Helical minibinder recognition of 6-phosphogluconate phosphatase

The target, 6-phosphogluconate phosphatase: MDLRLPETDLVIFDCDGVLVDSEELSCRCLSEALGRAGIEMSTAQALKLFLGRSTAAVTEHCRAAGQPLPESFLAELALAVRETFRAQLKPIAGVAAVLAELRLPHCVASSSDLERVRFSLELTGLAPYFGERLYTSQMVQHGKPAPDLFLHAAREMAASPPRTLVIEDSVSGVIAAKAAGMKVWGFVGGAHHRGREGDSLLRDAGADRIFAAMTDFWTEG

The starting binder, 64 residues long: LEFLLYLLENGKLTKEELAKILNYLAVKYYKIVANEDDDDTEEERKRKKEMIKKMIRMIAKAFQ

In silico complex, binder last:
Amino acid sequence: MDLRLPETDLVIFDCDGVLVDSEELSCRCLSEALGRAGIEMSTAQALKLFLGRSTAAVTEHCRAAGQPLPESFLAELALAVRETFRAQLKPIAGVAAVLAELRLPHCVASSSDLERVRFSLELTGLAPYFGERLYTSQMVQHGKPAPDLFLHAAREMAASPPRTLVIEDSVSGVIAAKAAGMKVWGFVGGAHHRGREGDSLLRDAGADRIFAAMTDFWTEG
Amino acid sequence: LEFLLYLLENGKLTKEELAKILNYLAVKYYKIVANEDDDDTEEERKRKKEMIKKMIRMIAKAFQ
């Protein structure tokens, strides 16, 4: 039990943009890969178009625009992302301290596949806080904004939705948490949120609290 | 944007359709914040942002 989180039995963390500061790096890799394929798109443009979207959305966007990507594009992108993460991926500032103080059950629920989640958590030193309590969209029928992923995580962790808190940084993730009947806090301190007015969108998506720094996690909302 | 609002107000959209609209709205919002539509005045940008936020609230309710 944690008295600073009353009426809460479980905390579910999104991974990208909440635990690891990965979203801007991923979009930079995408921008560079598109450039190598002859499609000019800045990192800022890639963030605006594809943040939180699948690689299939990227290939379809380019195909619909008359600029189909080479067959090798996704494999080359995956390698570039992995190399860039190994060199540059950092935990979200202050999140390790939050996890060290957290006395409630907690887990990860991510739209990224399990291998990517494990890799990211190992690189940033956060893996010991979660063990095998990692849940991904591959494990459910419908990803965010459908509630399936968060309901799956709560079921696996033996917690009821009304006593579950989700930490999310995306509109689709906030909507998914509310659809699951859970409390959700929107975190806007990741690098990809700089200059985007994300607090406004997350509040309208249903976030119960918005915060920009993990050092504020334990303060009143 | 006005046509999408009409569809949300009057249509019986599937959750798959709502998710696609949500993705489009987020993309559009970020383009407006980045001032990529150079013909818009500040007032036009504000109006478009408010319309998008309204539609996101409608989609959020539909998933509840």

The site on the target combines a largely nonpolar patch (Pro145, Ala146, Val171, Ile175, Leu201, Ala205) with an acidic stretch that includes Glu197 and Asp204. The binder lays its second and third helices across this surface, and the end of helix 2 reaches target Lys48 and Leu49. All structures and outcomes here are computed rather than measured, so every verdict on binding is a prediction drawn from a modelled interface. Each design is made from, and compared with, the best so far, called the incumbent.

1. With K53E, in helix 3, predicted affinity decreases sharply. Binder Lys53 hydrogen-bonds to target Ser200 and rests against target Asp204, whereas the glutamate variant cannot be placed reliably. A carboxylate beside Asp204 probably turns attraction into repulsion. The starting design remains the incumbent.

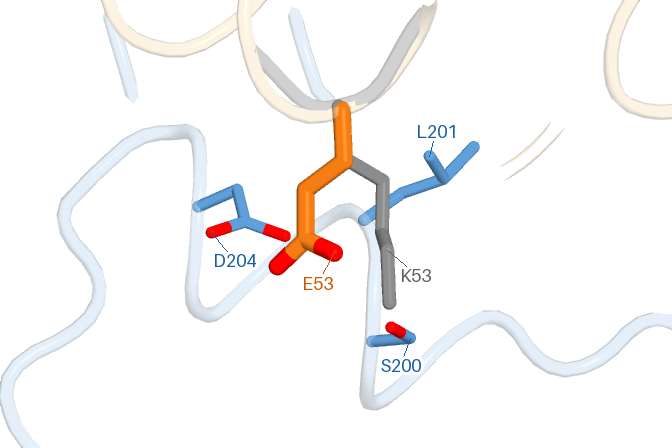
K53E laid onto the earlier pose near target Ser200, Leu201 and Asp204, with the old side chain gray, the new one orange and target residues blue. Each close-up shows one of several predicted models, with close polar atoms joined by dashes; the text follows the consensus of the predictions, so the two can differ.

2. The helix 2 pair L22K and Y29N ranks far lower. Binder Leu22 lies against target Pro145, Val171, Ser172 and Ile175, while binder Tyr29 hydrogen-bonds to target Glu197 and covers Leu201. No dependable binding mode emerges after the edits. Burying a charge and removing an aromatic ring could each be costly, but their effects cannot be separated.

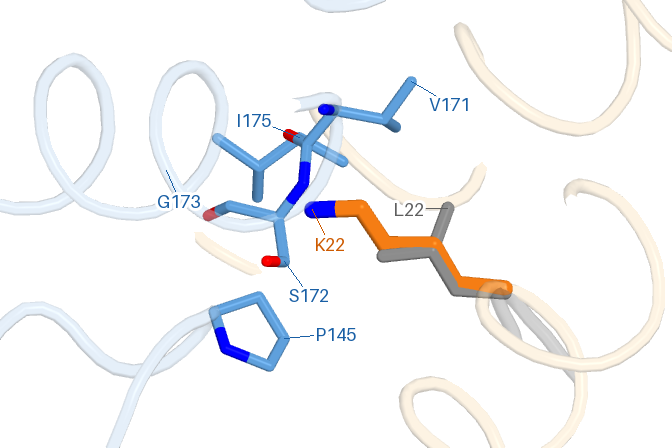
L22K laid onto the earlier pose among target Pro145, Val171, Ser172 and Ile175.

3. R57L, in helix 3, underperforms in silico. Binder Arg57 lies along target Asp204 and forms a salt bridge with it. Leucine cannot pair with a carboxylate, which may be why the variant's position on the target becomes uncertain.

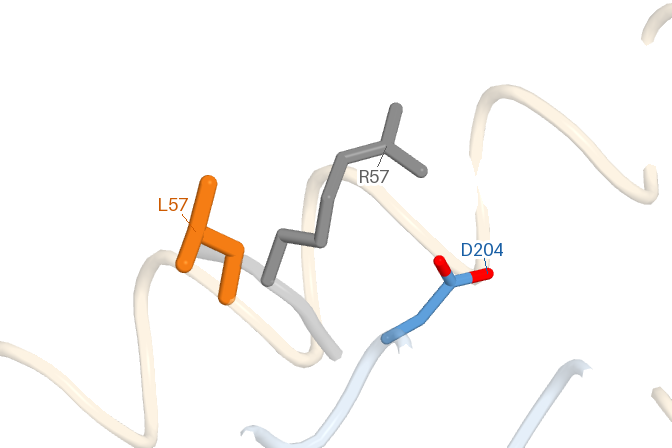
R57L beside target Asp204.

4. I56W is predicted to be strongly deleterious. Binder Ile56, in helix 3, meets target Ala205, and the tryptophan design finds no convincing fit. An alanine lets a partner helix approach closely, so the indole probably lacks room.

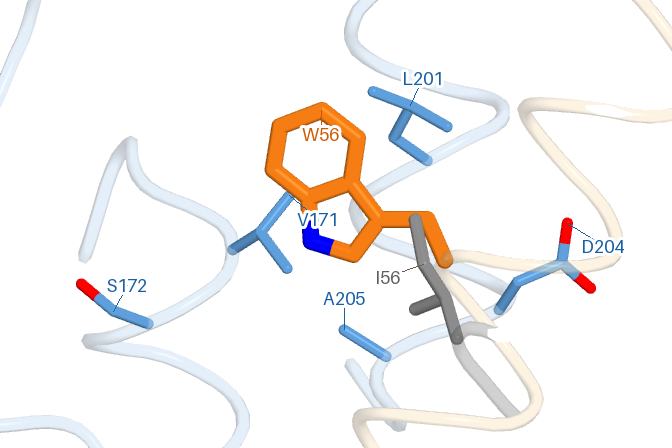
I56W laid onto the earlier pose near target Val171, Leu201, Asp204 and Ala205.

5. With K31S and E36Q together, the modelled interface improves. In helix 2, Lys31 only grazes target Leu49, and Ser31 has no lasting partner. Loop residue 36 touches target Lys48 before and after. Elsewhere, binder Lys53 gains a salt bridge to target Asp204, and binder Ala60 loses target Ala205. The local contacts do not explain the gain, and neither edit can be credited alone. Both pass into the new incumbent.

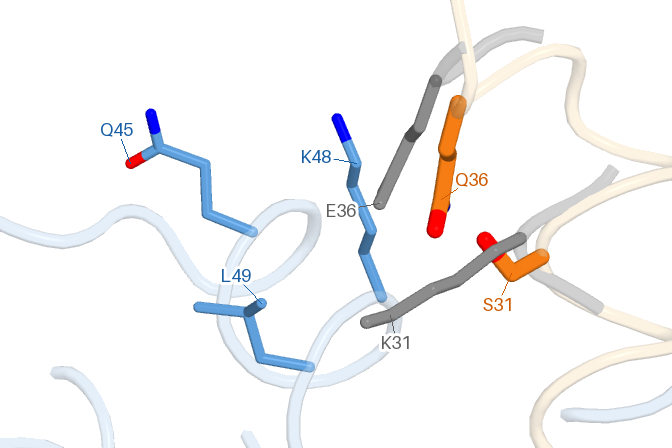
E36Q and K31S with target Gln45, Lys48 and Leu49.

6. A19Y, in helix 2, ranks far below the incumbent. Binder Ala19 touches target Pro145. The tyrosine reaches target Ala146 as well, but binder Phe63 loses its own contact with that residue. The new ring appears to compete for a surface that is already occupied.

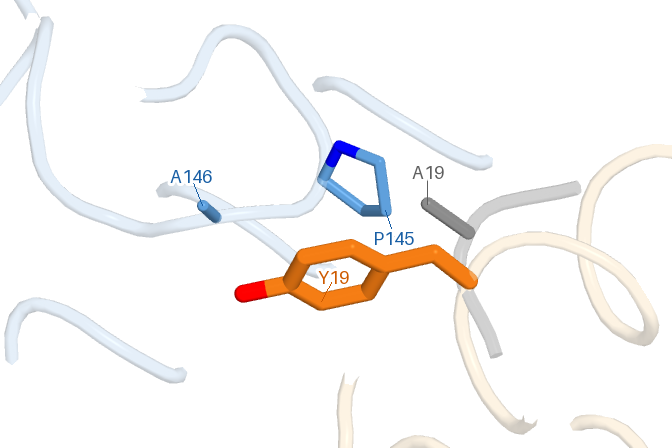
A19Y with target Pro145 and Ala146.

7. Combining L22H and V33D greatly decreases predicted affinity. In helix 2, Leu22 covers the nonpolar patch and Val33 leans on target Arg196 and Glu197; the variant has no trustworthy placement. Histidine brings polarity to the patch and aspartate brings a like charge toward Glu197, so either could be responsible.

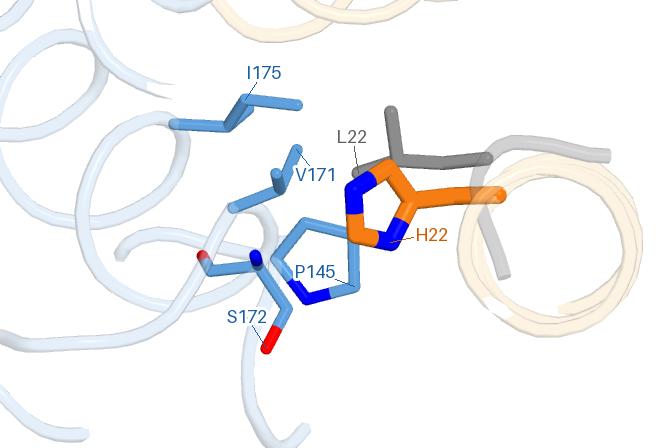
L22H among target Pro145, Val171, Ser172 and Ile175.

8. E16Q, in helix 2, is predicted to be neutral. Binder Glu16 merely brushes target His142, and glutamine makes no persistent contact. Binder Ala60 regains target Ala205, while binder Lys53 loses its salt bridge to target Asp204. This reverses the exchange seen in design 5 at no evident cost, suggesting that it does not account for that gain. The edit is not kept.

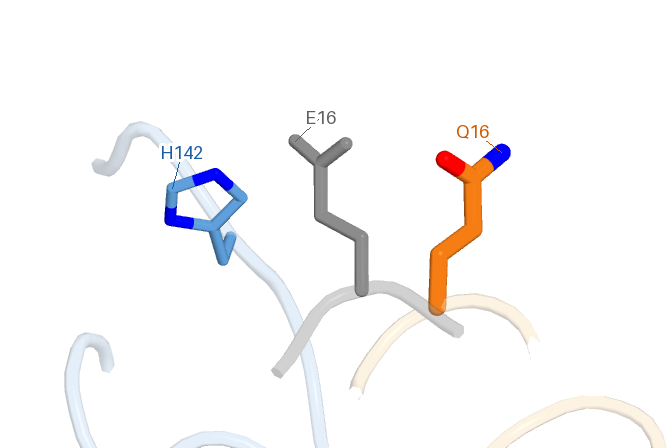
E16Q near target His142.

9. With K53Y, the modelled interface deteriorates severely. The incumbent's Lys53 offers a hydrogen bond to target Ser200 and a salt bridge to target Asp204, and the tyrosine variant cannot be positioned with confidence. Since a neutral ring fails as an acid does, the flexible, positive side chain itself seems to matter.

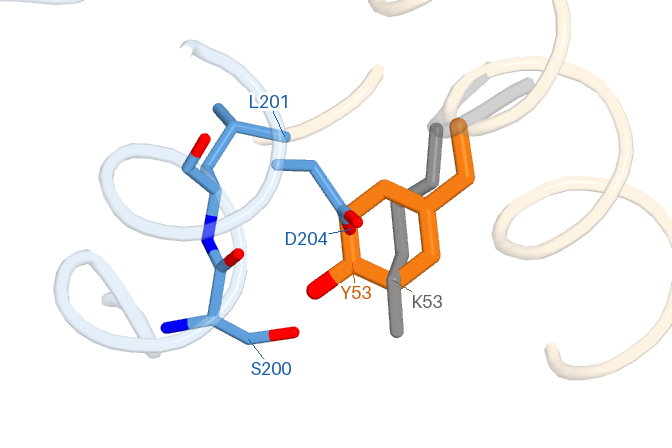
K53Y laid onto the earlier pose near target Ser200, Leu201 and Asp204.

10. The design carrying Y29F and Q36R ranks lower. Lacking the hydroxyl, binder Phe29 gives up the hydrogen bond to target Glu197 and settles against target Leu201, Asp204 and Ala205. Binder Arg36 fails to keep the loop's contact with target Lys48. The whole binder shifts, bringing its Asn23 and Ala26 onto target Pro145 and drawing its Leu22 off target Val171 and Ser172. The hydroxyl may help hold helix 2 in register, although the loop edit could also contribute.

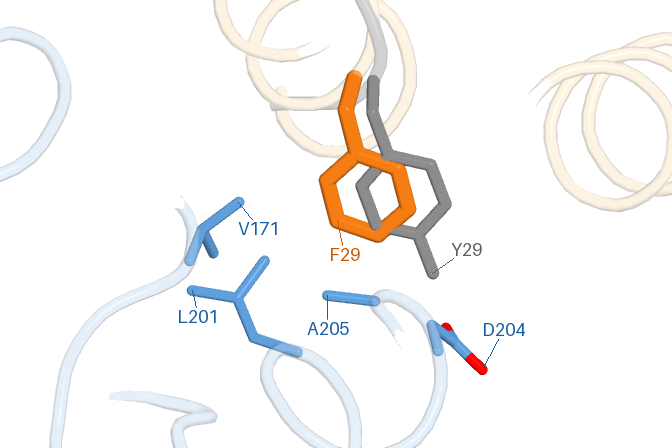
Y29F, with the old binder laid onto the new pose, near target Val171, Leu201, Asp204 and Ala205.

11. Y30Q, in helix 2, outperforms the incumbent in silico and is carried forward. Binder Tyr30 lies against target Arg196 and Leu201, whereas glutamine only skims Arg196. Binder Tyr29, Val33 and Lys49 trade contacts with target Glu197 for contacts with target Asp199. Removing the ring may let this target loop settle differently, but the contacts give no clear reason for the gain.

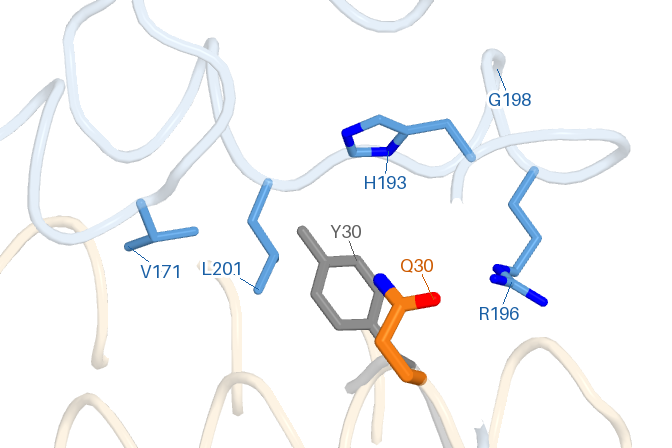
Y30Q with target Val171, His193, Arg196 and Leu201.

12. Predicted affinity decreases with F63M, at the end of helix 3. Methionine touches the same target residues as phenylalanine: Pro145, Ala146 and Ile175. Meanwhile binder Tyr29 and Val33 return to target Glu197, and binder Lys49 loses its salt bridge to target Asp199. A rigid, flat ring plausibly covers the proline and its neighbours better than a flexible thioether does.

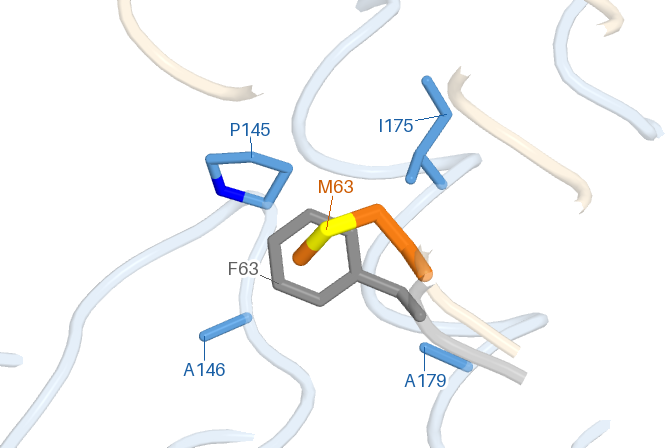
F63M with target Pro145, Ala146, Ile175 and Ala179.

13. E17Q leaves the ranking essentially unchanged and is not retained. Neither side chain at this helix 2 position engages the target steadily. Binder Tyr29 and Val33 again move from target Asp199 to Glu197, and the salt bridge from binder Lys49 to target Asp199 disappears, so that rearrangement alone seems to matter little.

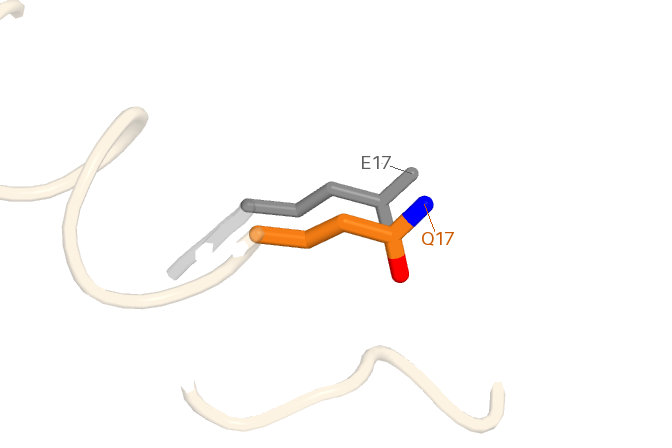
E17Q, with no target residue close enough to be drawn.

14. Together, Y29G and Q30L are predicted to be highly deleterious. The incumbent's Tyr29 hydrogen-bonds to the backbone of target Asp199 and covers target Leu201, while its Gln30 has only a glancing contact with target Arg196. The variant adopts no reliable orientation. Glycine removes the ring and tends to destabilize helices, making it the likelier cause, though the leucine is not tested separately.

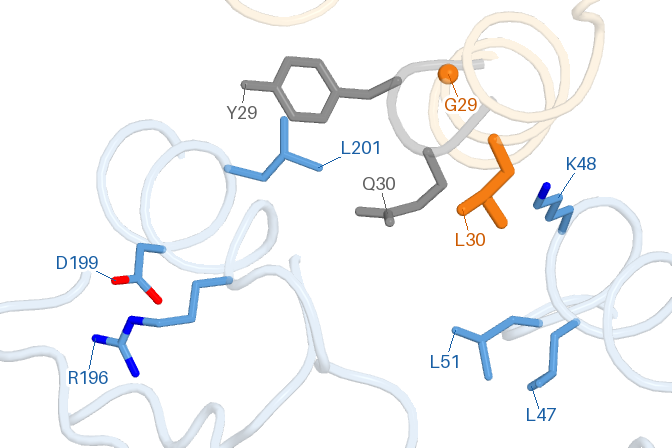
Y29G and Q30L with target Lys48, Arg196, Asp199 and Leu201.

15. With A26L, in helix 2, predicted affinity increases. Binder Ala26 scarcely reaches target Leu201, whereas leucine sits against target Val171, probably filling spare nonpolar space one turn from binder Leu22. Binder Tyr29 recovers its hydrogen bond to target Glu197, binder Gln30 meets target Lys48, and the contacts with target Asp199 lapse. This design becomes the incumbent.

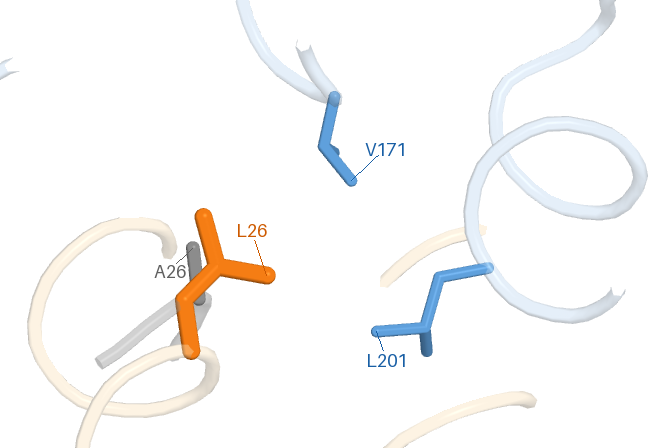
A26L with target Val171 and Leu201.

16. A60V with Q64I underperforms by a wide margin in silico. In helix 3, Val60 keeps alanine's contacts with target Ile175 and Ala205. At the binder's terminus, Gln64 rests on target Lys178, while isoleucine only grazes Lys178 and Ala179. Binder Val27 also gains a contact with target Lys48. A branched valine may crowd a close approach, or the polar terminal side chain may be missed; the contacts do not settle which.

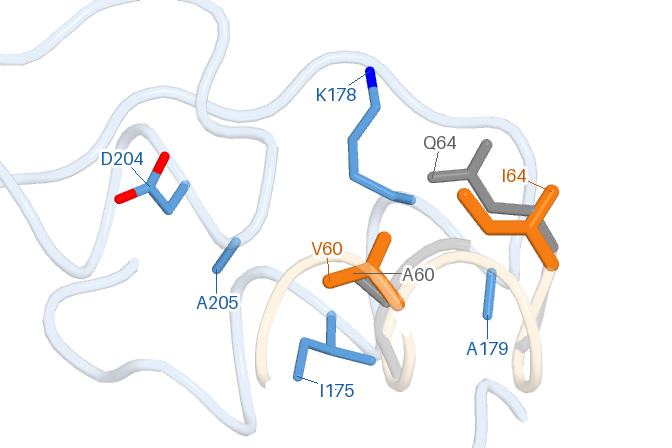
A60V and Q64I with target Ile175, Lys178, Ala179 and Ala205.

The best design overall is design 15, which carries A26L, Y30Q, K31S and E36Q. It ranks far higher than the start, and its interface is predicted with confidence. In the final model, binder Gln30 hydrogen-bonds to the backbone of target Arg196, and binder Gln36 to target Lys48.

The final sequence: LEFLLYLLENGKLTKEELAKILNYLLVKYQSIVANQDDDDTEEERKRKKEMIKKMIRMIAKAFQ

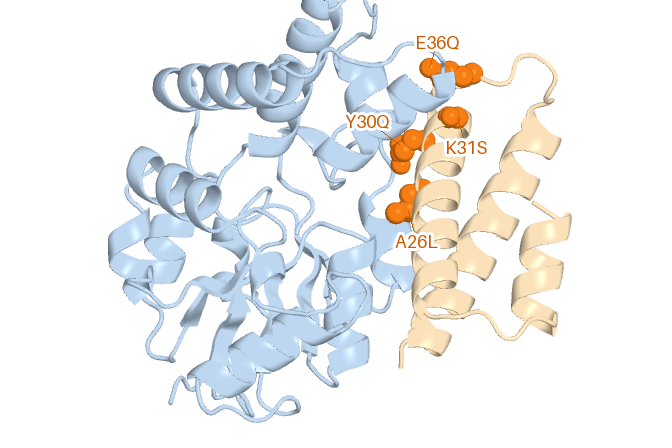
The whole final complex, with the target pale blue, the binder pale orange and the side chains that differ from the start as orange spheres.

The predictions favor a binder that covers the target's nonpolar patch with closely sized side chains: leucines at 22 and 26 against target Val171, isoleucine at 56 against target Ala205, and phenylalanine at 63 over target Pro145, Ala146 and Ile175. Added bulk helps at binder position 26, but large rings at 19 and 56 are strongly disfavored. Alanine at 60 and glutamine at 64 are the safer choices, though they are tested only together.

Along the target's acidic stretch, the predictions favor positive side chains, with binder Lys53 and Arg57 facing target Asp204. Binder Tyr29 offers both a ring for target Leu201 and a hydroxyl for the neighbouring loop, and every design that replaces it ranks lower, always alongside a second edit. Neutral polar residues suit the edge of the interface: glutamine at binder position 30, and serine at 31 paired with glutamine at 36. Neutralizing binder Glu16 or Glu17 makes little predicted difference. The changes to avoid are removing the positive charges near target Asp204, crowding the close nonpolar contacts and, on the evidence of paired edits, making binder position 22 polar.